The target is a polymer-forming cytoskeletal protein from a Rhodothermales bacterium.

Target sequence: MSLLGTRNNDETMSKPPTPANPGQINMIGEGTVIEGTLRSESDVRVSGRVVGNLDVQGKVIVAKEGSVNGELVAISADIAGDVQGQIHIKELCVLKGAARVDADIKSARLVVEEGAVFNGQCEMGQMKSVKGKDITPAAESKELKASA

Starting minibinder: NSSRMRIIFRLNGMEMDMTMESFIEYLRSYLRELERQGLAGQEGPPQLRLEGYDDEDFRELVRELERLFEEFPEFENFKEDILSLLERSRRSNQ

Predicted starting complex, target first:
């Protein structure tokens, strides 16, 4: 008697790429400019321009013609376009050869392909939480409050 | 075109907080892609809420939506859904 028990292992990533459901198109098209906050429960492709916050519970693809200016949060990312600001990726962040990134990156893994341009700080490894709250560049109290 | 109006729009598991211009551009891109794929009538159910607007802003948005959907006559049901949601959102703010 083979004891399989309950086989519902925690394979949260066992969903294969699902065929697109009719009408489910999570793309920001070329020529489209979005100012604001975008949150998605599934993968998103950015071929246009996002100014603000993009928070994706899945994979983000920033196409060569696409850009994000602000905060980009996702589980994984393939960046072939322009990103400025902050990038917080839970798992794998890939900067493709056409990528131009002027941002601070936090991710578990970072791959930088030949040709990519990256300016900023990178912190690799998982964090307890990913948050951008209160990253004020504090005017650290100048050593003596001397500006009085 | 009011820079103060915010449109909180949810479609296909994506929630967006946008300006009026961005909302119209997003819809155009979405409808164009559905049309390209022959998927008119298979739009996801939208949700919508408006913030930070006056009556002029609302009328402008309705005019822009009517203009947009003239470009996409196969999407009349979706247009009606969106206009209904706009009216519902306006009533909630009264």
């Amino acid at each position: 008697m083979s004891l399989l028990g309950t086989r519902n292992n925690d394979e949260t990533m066992s969903k294969p790429p699902t065929p697109a459901n009719p009408g489910q198109i999570n793309m920001i098209g070329e020529g489209t400019v979005i100012e604001g906050t975008l949150r998605s429960e599934s993968d998103v492709r950015v071929s246009g321009r996002v100014v603000g916050n993009l928070d994706v519970q899945g994979k983000v693809i920033v196409a060569k013609e696409g850009s994000v200016n602000g905060e980009l949060v996702a589980i994984s990312a393939d960046i072939a376009g322009d990103v400025q600001g902050q990038i917080h990726i839970k798992e794998l962040c890939v900067l493709k050869g056409a990528a131009r990134v002027d941002a601070d990156i936090k991710s578990a893994r970072l791959v930088v392909e030949e040709g990519a341009v990256f300016n900023g700080q990178c912190e690799m490894g998982q964090m307890k939480s990913v948050k951008g709250k209160d990253i004020t560049p504090a005017a650290e109290s100048k050593e003596l409050k001397a500006s009085a | 075109n009011s820079s103060r109006m915010r449109i909180i729009f949810r479609l296909n598991g994506m929630e967006m907080d946008m300006t009026m211009e961005s909302f119209i551009e997003y819809l155009r891109s979405y409808l164009r892609e559905l049309e390209r794929q022959g998927l008119a009538g298979q739009e996801g159910p939208p949700q919508l809420r408006l913030e930070g607007y006056d009556d002029e802003d609302f009328r402008e948005l309705v005019r822009e939506l009517e203009r947009l959907f003239e470009e996409f006559p196969e999407f009349e049901n979706f247009k009606e859904d969106i206009l209904s949601l706009l009216e519902r959102s306006r009533r909630s703010n009264q």

Every structure and outcome here is computed, and none has been measured.

## Mutant 1

The substitutions p.Glu15Gln and p.Met16Glu fall in the binder's second strand, where Glu15 pairs its backbone with target Arg39 and Met16 packs against target Leu38. The predicted outcome is a large loss of binding. No reliable pose emerges, possibly because a charged glutamate is a poor partner for leucine.

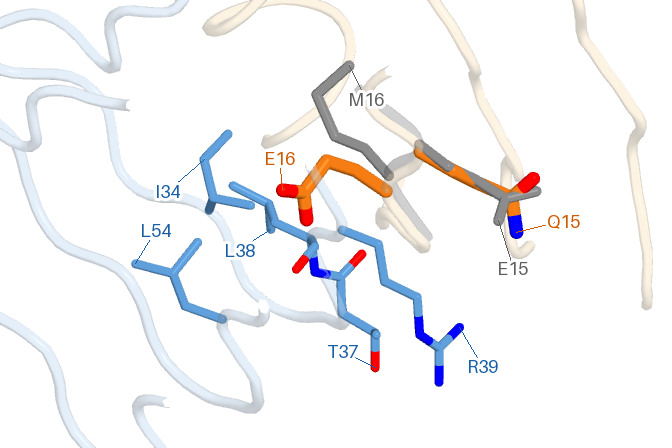
Substitutions p.Glu15Gln and p.Met16Glu, overlaid on the earlier pose near target Thr37, Leu38 and Arg39, with old side chains gray, new ones orange and target residues blue. Here and below, any dashes link polar atoms that lie close in one sampled model; the description keeps to bonds found in a majority of the models.

## Mutant 2

In p.Met18Gln and p.Glu25Lys, the strand methionine being replaced rests on target Ile34, and the first-helix glutamate hydrogen-bonds to the backbone of target Val33. Versus the best design so far, this mutant is predicted to be a much weaker binder. It cannot be placed with confidence; either the added polarity beside Ile34 or the charge reversal could be responsible.

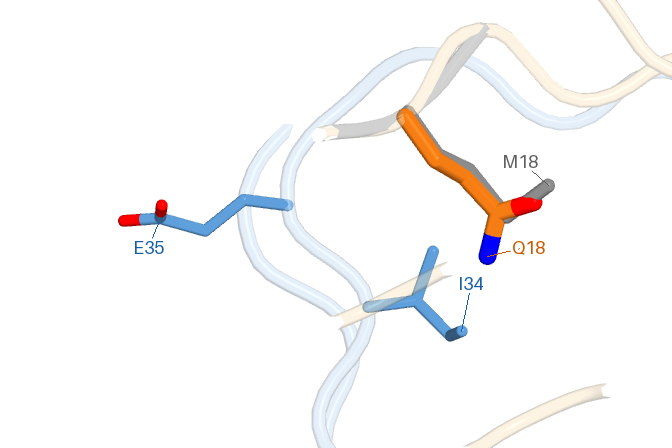
Substitution p.Met18Gln, overlaid on the earlier pose by target Ile34 and Glu35.

## Mutant 3

Loop residue Asn12 hydrogen-bonds to the backbone of target Gly23 and touches target Gln24. Helix residue Ser22 bonds to the backbone of target Val33 and Glu35 and lies against Ile34. Consider p.Asn12Gln with p.Ser22Arg, which tends to worsen modelled binding.

The binder shifts: Gln12 meets target Met27, Arg22 touches target Val33 and forms a salt bridge with Glu35, and Met18 leaves target Ile34. Longer side chains seem unable to preserve the close backbone bonds.

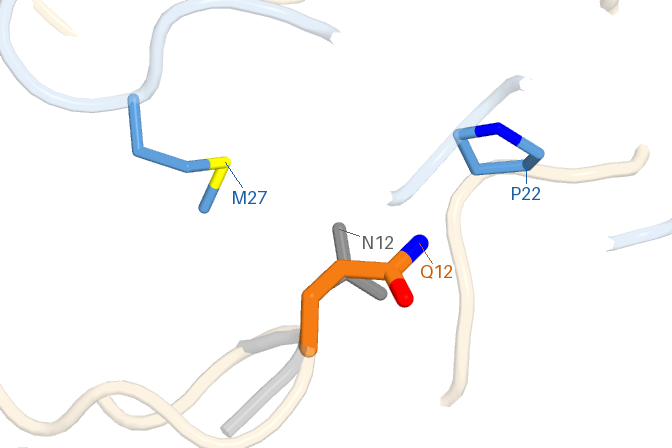
Substitution p.Asn12Gln near target Pro22 and Met27, with the old binder overlaid on the new pose.

## Mutant 4

This mutant combines p.Met14Gln, at a strand residue lying against target Asn26 and Ser40, with p.Gly44Ser, in a loop without steady target contact. The verdict: drop it, as it is predicted to bind worse. Gln14 touches target Met27 and hydrogen-bonds to target Ser40, but binder Gly13 loses its backbone bond with target Glu41. The new polar contact may come at the expense of strand pairing.

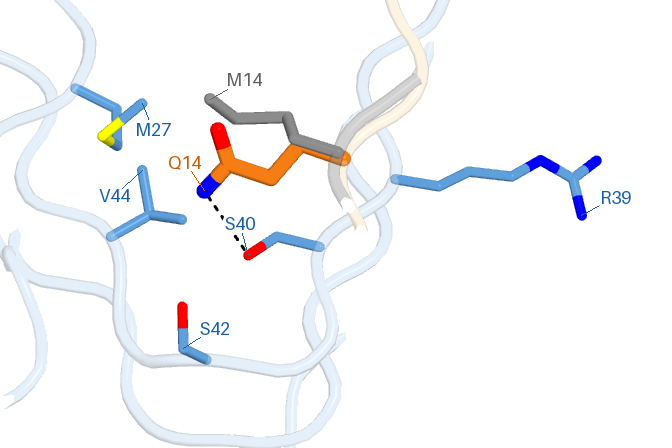
Substitution p.Met14Gln near target Met27 and Ser40, with the old binder overlaid on the new pose.

## Mutant 5

Next come p.Arg10Lys and p.Glu25Arg. Arg10, in the first strand, forms a salt bridge with target Glu41, while Glu25 bonds to the backbone of target Val33. The modelled interface is plausibly less stable afterward.

Lys10 has no lasting contact and Arg25 only grazes target Gly31 to Val33, though Met14 gains target Ile28. Keeping a positive charge does not keep the salt bridge, perhaps because lysine lacks arginine's reach.

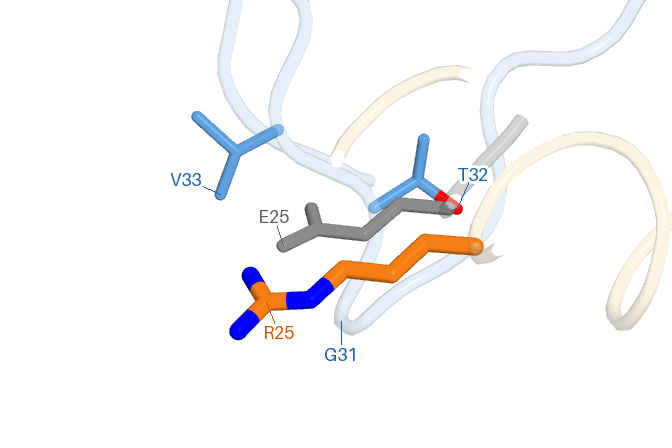
Substitution p.Glu25Arg beside target Gly31, Thr32 and Val33.

## Mutant 6

Here p.Met18Val changes the strand residue resting on target Ile34, and p.Phe58Tyr changes a second-helix residue without steady target contact. Predicted binding strength grows, and this becomes the best design so far, with both substitutions carried forward.

Val18 packs against target Glu35, while Tyr58 stays off the target. Valine's branched side chain favors strand geometry and may steady the paired edge, although Tyr58 could contribute through the fold.

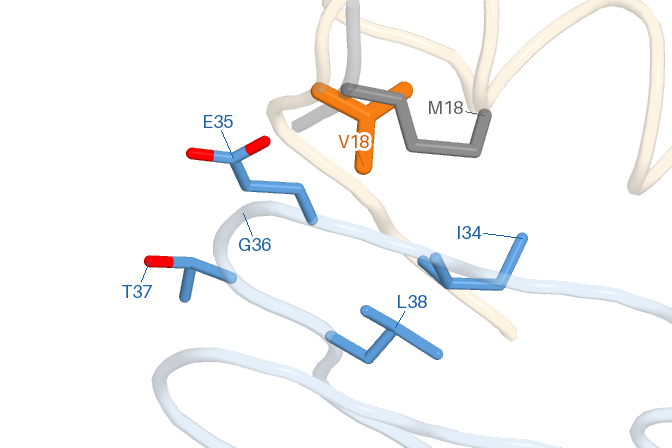
Substitution p.Met18Val alongside target Ile34 to Leu38.

## Mutant 7

The pair p.Arg10Asn and p.Glu33Val replaces the salt-bridge partner of target Glu41 and a helix residue lying against target Ile25. The computed outcome is a loss of binding. Val33 in the binder still meets Ile25, but Asn10 holds no target contact, making the missing charge pair the more visible explanation.

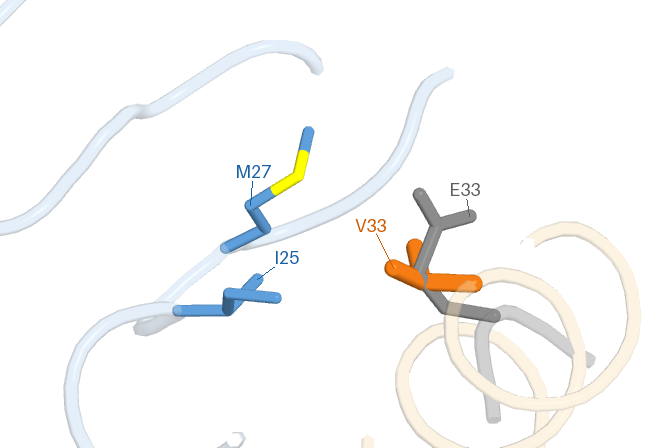
Substitution p.Glu33Val near target Ile25 and Met27.

## Mutant 8

With p.Asn1His and p.Met14Phe, the changes are at the binder's free N-terminus and at the residue touching target Asn26 and Ser40. Versus the best design so far, this is probably the weaker binder in the model. His1 stays unengaged, and Phe14 contacts target Leu38 and Ser40 but not Asn26. A rigid ring may follow this surface less well than flexible methionine.

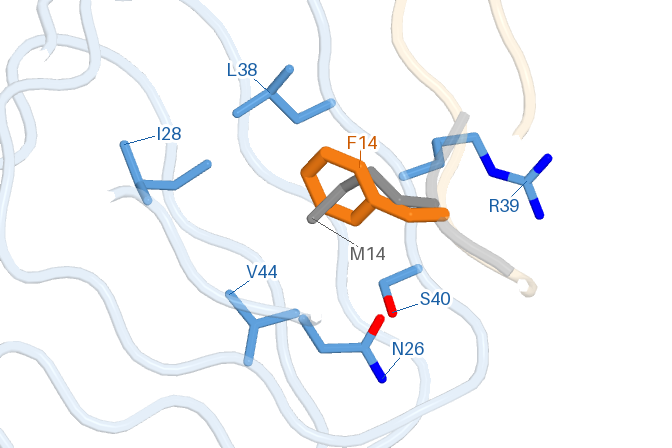
Substitution p.Met14Phe among target Asn26, Leu38 and Ser40.

## Mutant 9

Arg10 pairs with target Glu41, and helix residue Ser29 hydrogen-bonds to the backbone of target Gly29. Consider p.Arg10Pro with p.Ser29Val, which worsens predicted binding sharply.

The pose moves, Pro10 makes no steady contact, Val29 merely rests on target Gly29, and Val18 gains target Gly36. Besides the lost polar interactions, proline's missing backbone NH may disturb the binder's sheet.

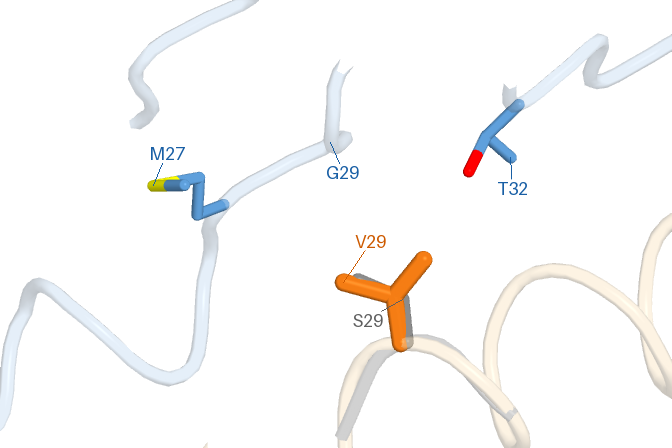
Substitution p.Ser29Val near target Gly29 and Thr32, with the old binder overlaid on the new pose.

## Mutant 10

The substitution p.Val18Met restores the original residue where valine touches target Glu35, and p.Asn93Ser alters a third-helix residue away from the interface. Drop this one: it is expected to bind far worse.

Met18 returns to target Ile34, Ser93 makes no steady contact, and Glu15 gains a salt bridge with target Arg39. These contacts do not explain the loss. Since Tyr58 is still present, however, the result points toward valine as the source of the earlier gain.

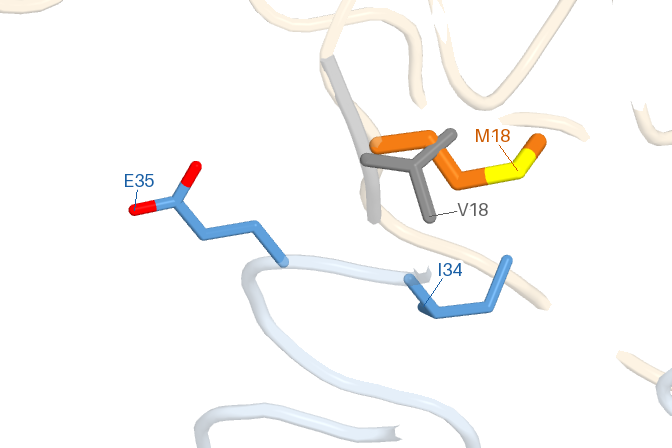
Substitution p.Val18Met by target Ile34 and Glu35, with the old binder overlaid on the new pose.

## Mutant 11

Both p.Glu21Ala and p.Glu25Ser sit in the first helix. Glu21 has no steady partner, and Glu25 now only brushes target Gly31 to Val33. The predicted interface is plausibly about as stable as before, so neither is kept.

In a shifted pose, Ser25 bonds to the backbone of target Val33, Asn12's backbone to target Asn26, and Ser29 to target Thr32, while Ala21 stays free. These hydrogen bonds may simply replace bonds to water.

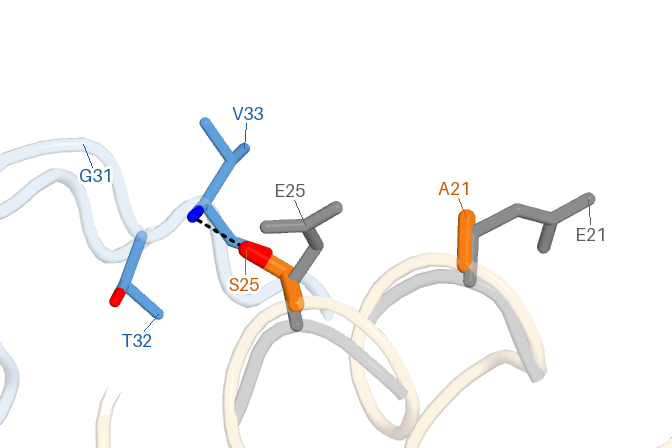
Substitutions p.Glu21Ala and p.Glu25Ser near target Gly31, Thr32 and Val33.

## Mutant 12

This mutant joins p.Asn1Ile, at the unengaged terminus, to p.Met14Leu, at the contact with target Asn26 and Ser40. Computed binding strength shrinks. Ile1 finds no partner, Leu14 trades Asn26 for target Met27, and the shifted pose brings Glu15 near the like-charged target Glu41. Hydrophobicity alone appears insufficient at position 14, where shape may also matter.

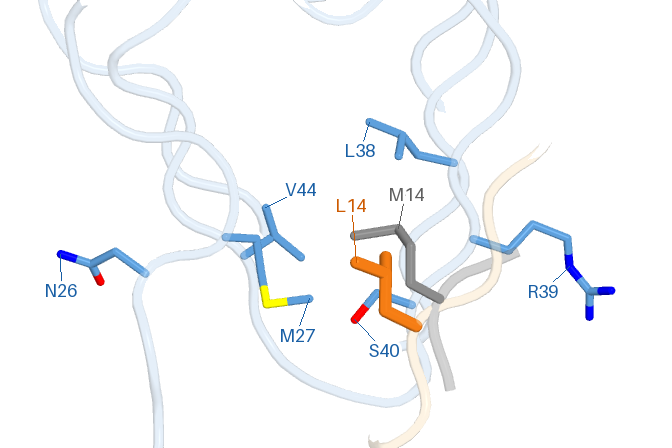
Substitution p.Met14Leu among target Asn26, Met27 and Ser40.

## Mutant 13

In p.Ser22Asp and p.Tyr26Gln, the serine lies against target Ile34 and bonds to the backbone of target Glu35, while the tyrosine lightly touches target Met27, Thr32 and Ile34. The predicted outcome is a severe loss of binding, with no dependable pose. Putting a charge beside Ile34 and Glu35 while removing an aromatic ring probably suits this largely nonpolar patch poorly.

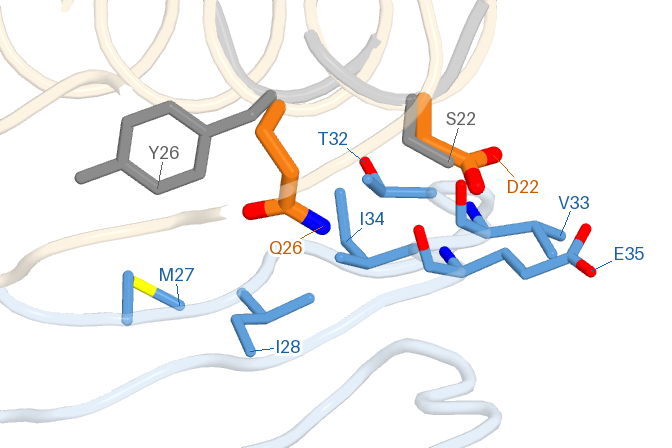
Substitutions p.Ser22Asp and p.Tyr26Gln, overlaid on the earlier pose near target Met27, Thr32, Ile34 and Glu35.

## Mutant 14

Here p.Met14Lys changes the contact with target Asn26 and Ser40, and p.Gln42Leu changes a loop residue currently without a steady partner. Versus the best design so far, the mutant is modelled as a far weaker binder.

The pose shifts, with Lys14 touching target Met27 and hydrogen-bonding to target Ser40 and Ser42, and Leu42 skimming target Ala20. Those bonds may not repay the cost of partly burying a charge.

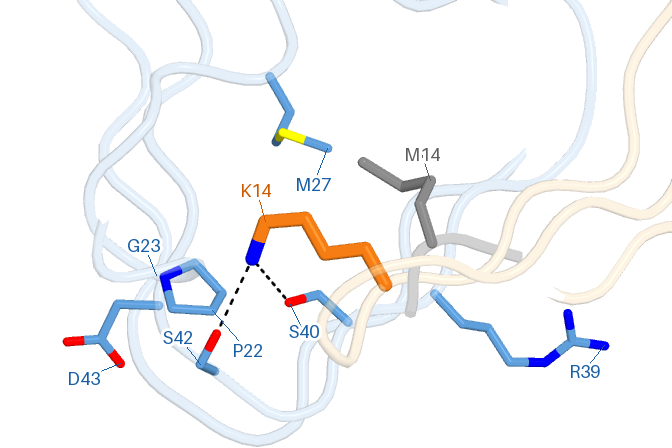
Substitution p.Met14Lys near target Met27, Ser40 and Ser42.

## Mutant 15

Strand residue Met16 sits against target Leu38, and helix residue Leu34 only just reaches target Ile25. Consider p.Met16Leu with p.Leu34Met, which tends to improve predicted binding. Both are carried forward in the new best design so far.

Leu16 keeps the Leu38 contact, Met34 settles against Ile25, and Ser29 gains target Thr32. Leucine may offer a less mobile surface on the strand, and methionine more reach from the helix, but their contributions cannot be separated.

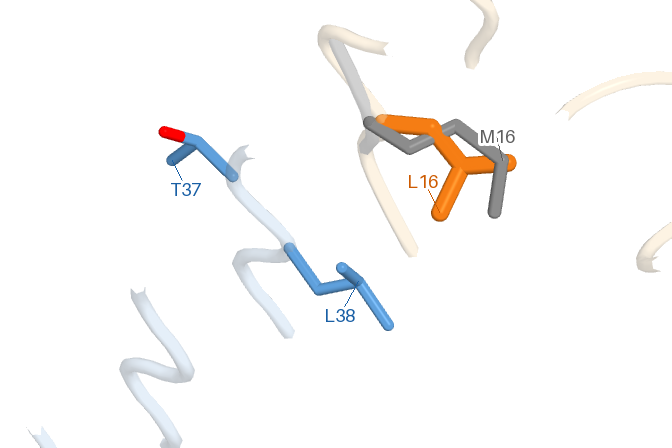
Substitution p.Met16Leu opposite target Thr37 and Leu38.

## Mutant 16

The substitutions p.Asp17Phe and p.Glu33Lys affect a strand residue backbone-paired with target Thr37 and a helix residue resting on target Ile25. Another to drop: predicted binding is much worse.

Phe17 keeps the pairing and Val18 gains target Glu35, but Lys33 hardly reaches Ile25, Met34 leaves it, and Ser29 loses its packing on target Thr32. A loosened helix is the likely cost.

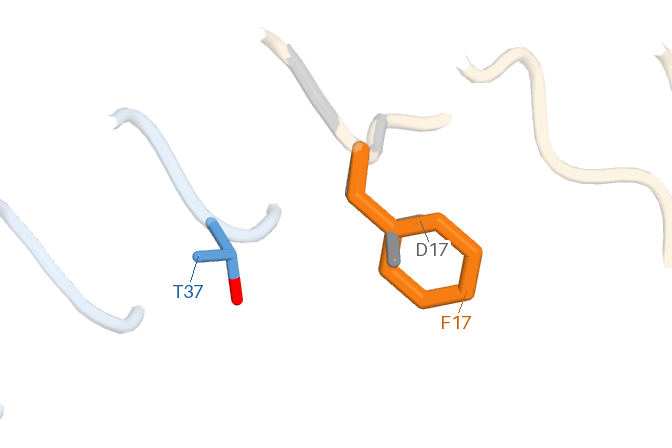
Substitution p.Asp17Phe beside target Thr37, with the old binder overlaid on the new pose.

## Mutant 17

This time p.Glu25Ser, at a residue skimming target Gly31 to Ile34, comes with p.Arg49Glu, in the third strand and off the interface. The computed interface is plausibly as stable as before, and the best design so far stands.

Ser25 again bonds to the backbone of target Val33, and Glu49 stays free. Tyr30 gains target Ile25, while a salt bridge from Glu15 to target Arg39 appears and that from Arg10 to target Glu41 disappears. The gains and losses may cancel.

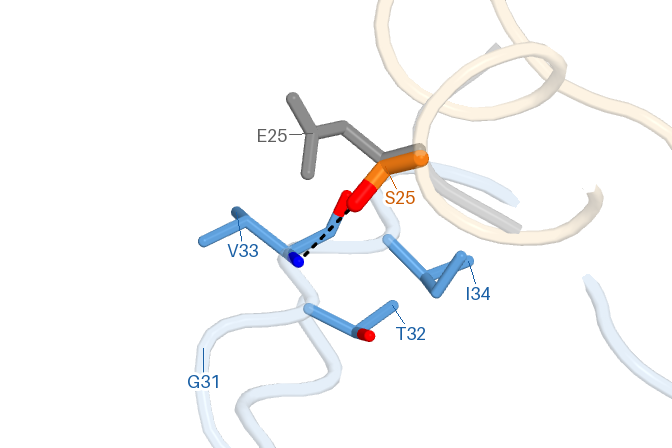
Substitution p.Glu25Ser alongside target Gly31 to Ile34.

## Mutant 18

With p.Met14Tyr and p.Leu39Asn, the methionine being replaced touches target Asn26, Ser40 and Val44, and the loop leucine rests on target Pro22. Predicted binding strength shrinks greatly.

Tyr14 retains only Ser40, and Asn39 lets go. In the shifted pose, Val18 and the Thr19 backbone engage target Glu35, but Tyr26, Ser29 and Glu33 lose their packing on target Ile28, Thr32 and Ile25, respectively. A bulky ring and a lost loop anchor may together pull the helix away.

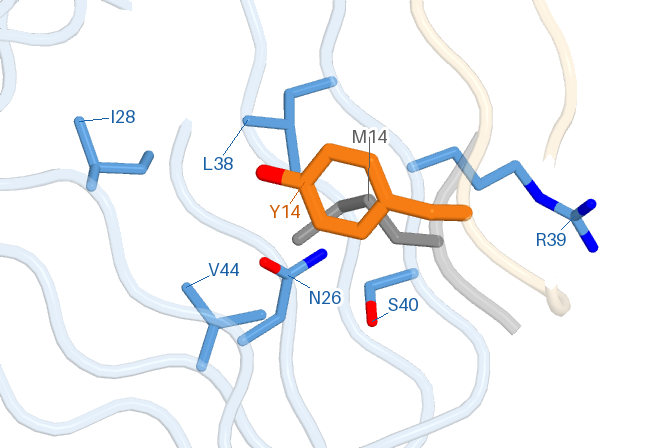
Substitution p.Met14Tyr among target Asn26, Ser40 and Val44.

## The final design

The best design overall is mutant 15, carrying p.Met16Leu, p.Met18Val, p.Leu34Met and p.Phe58Tyr. It has a confidently modelled interface and is predicted to bind far better than the start.

Final sequence: NSSRMRIIFRLNGMELDVTMESFIEYLRSYLREMERQGLAGQEGPPQLRLEGYDDEDYRELVRELERLFEEFPEFENFKEDILSLLERSRRSNQ

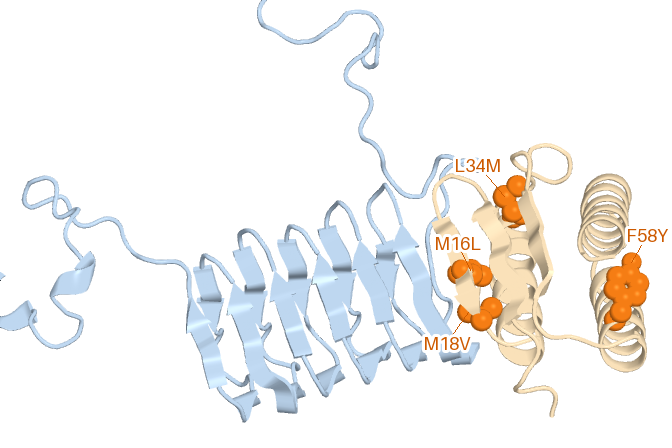
The final complex, with the target pale blue, the binder pale orange and side chains that differ from the start as orange spheres.

## What this target wants

The predictions favor a binder that extends the target's sheet, with the backbones of Gly13, Glu15 and Asp17 pairing with target Glu41, Arg39 and Thr37. Along that strand they favor flexible methionine at 14 against target Asn26, Ser40 and Val44, leucine at 16 against target Leu38, and compact valine at 18 by target Gly36. Nearby, Arg10 supplies a salt bridge to target Glu41, and Asn12 bonds to the backbone of target Gly23.

On the helix, they favor small serines at 22 and 29 that bond to the backbone of target Glu35 and Gly29. Packing comes from Tyr26 on target Ile28, Glu33 and Met34 on target Ile25, and loop residue Leu39 on target Pro22. Position 25 tolerates glutamate or serine.

Every substitution was tested with a partner, so the warnings are inferences. The predictions discourage replacing Met14 or Arg10, putting polar side chains at 16 or 18, and introducing charge at 22 or positive charge at 25 or 33. Extra hydrogen bonds are no substitute for close packing and intact strand pairing.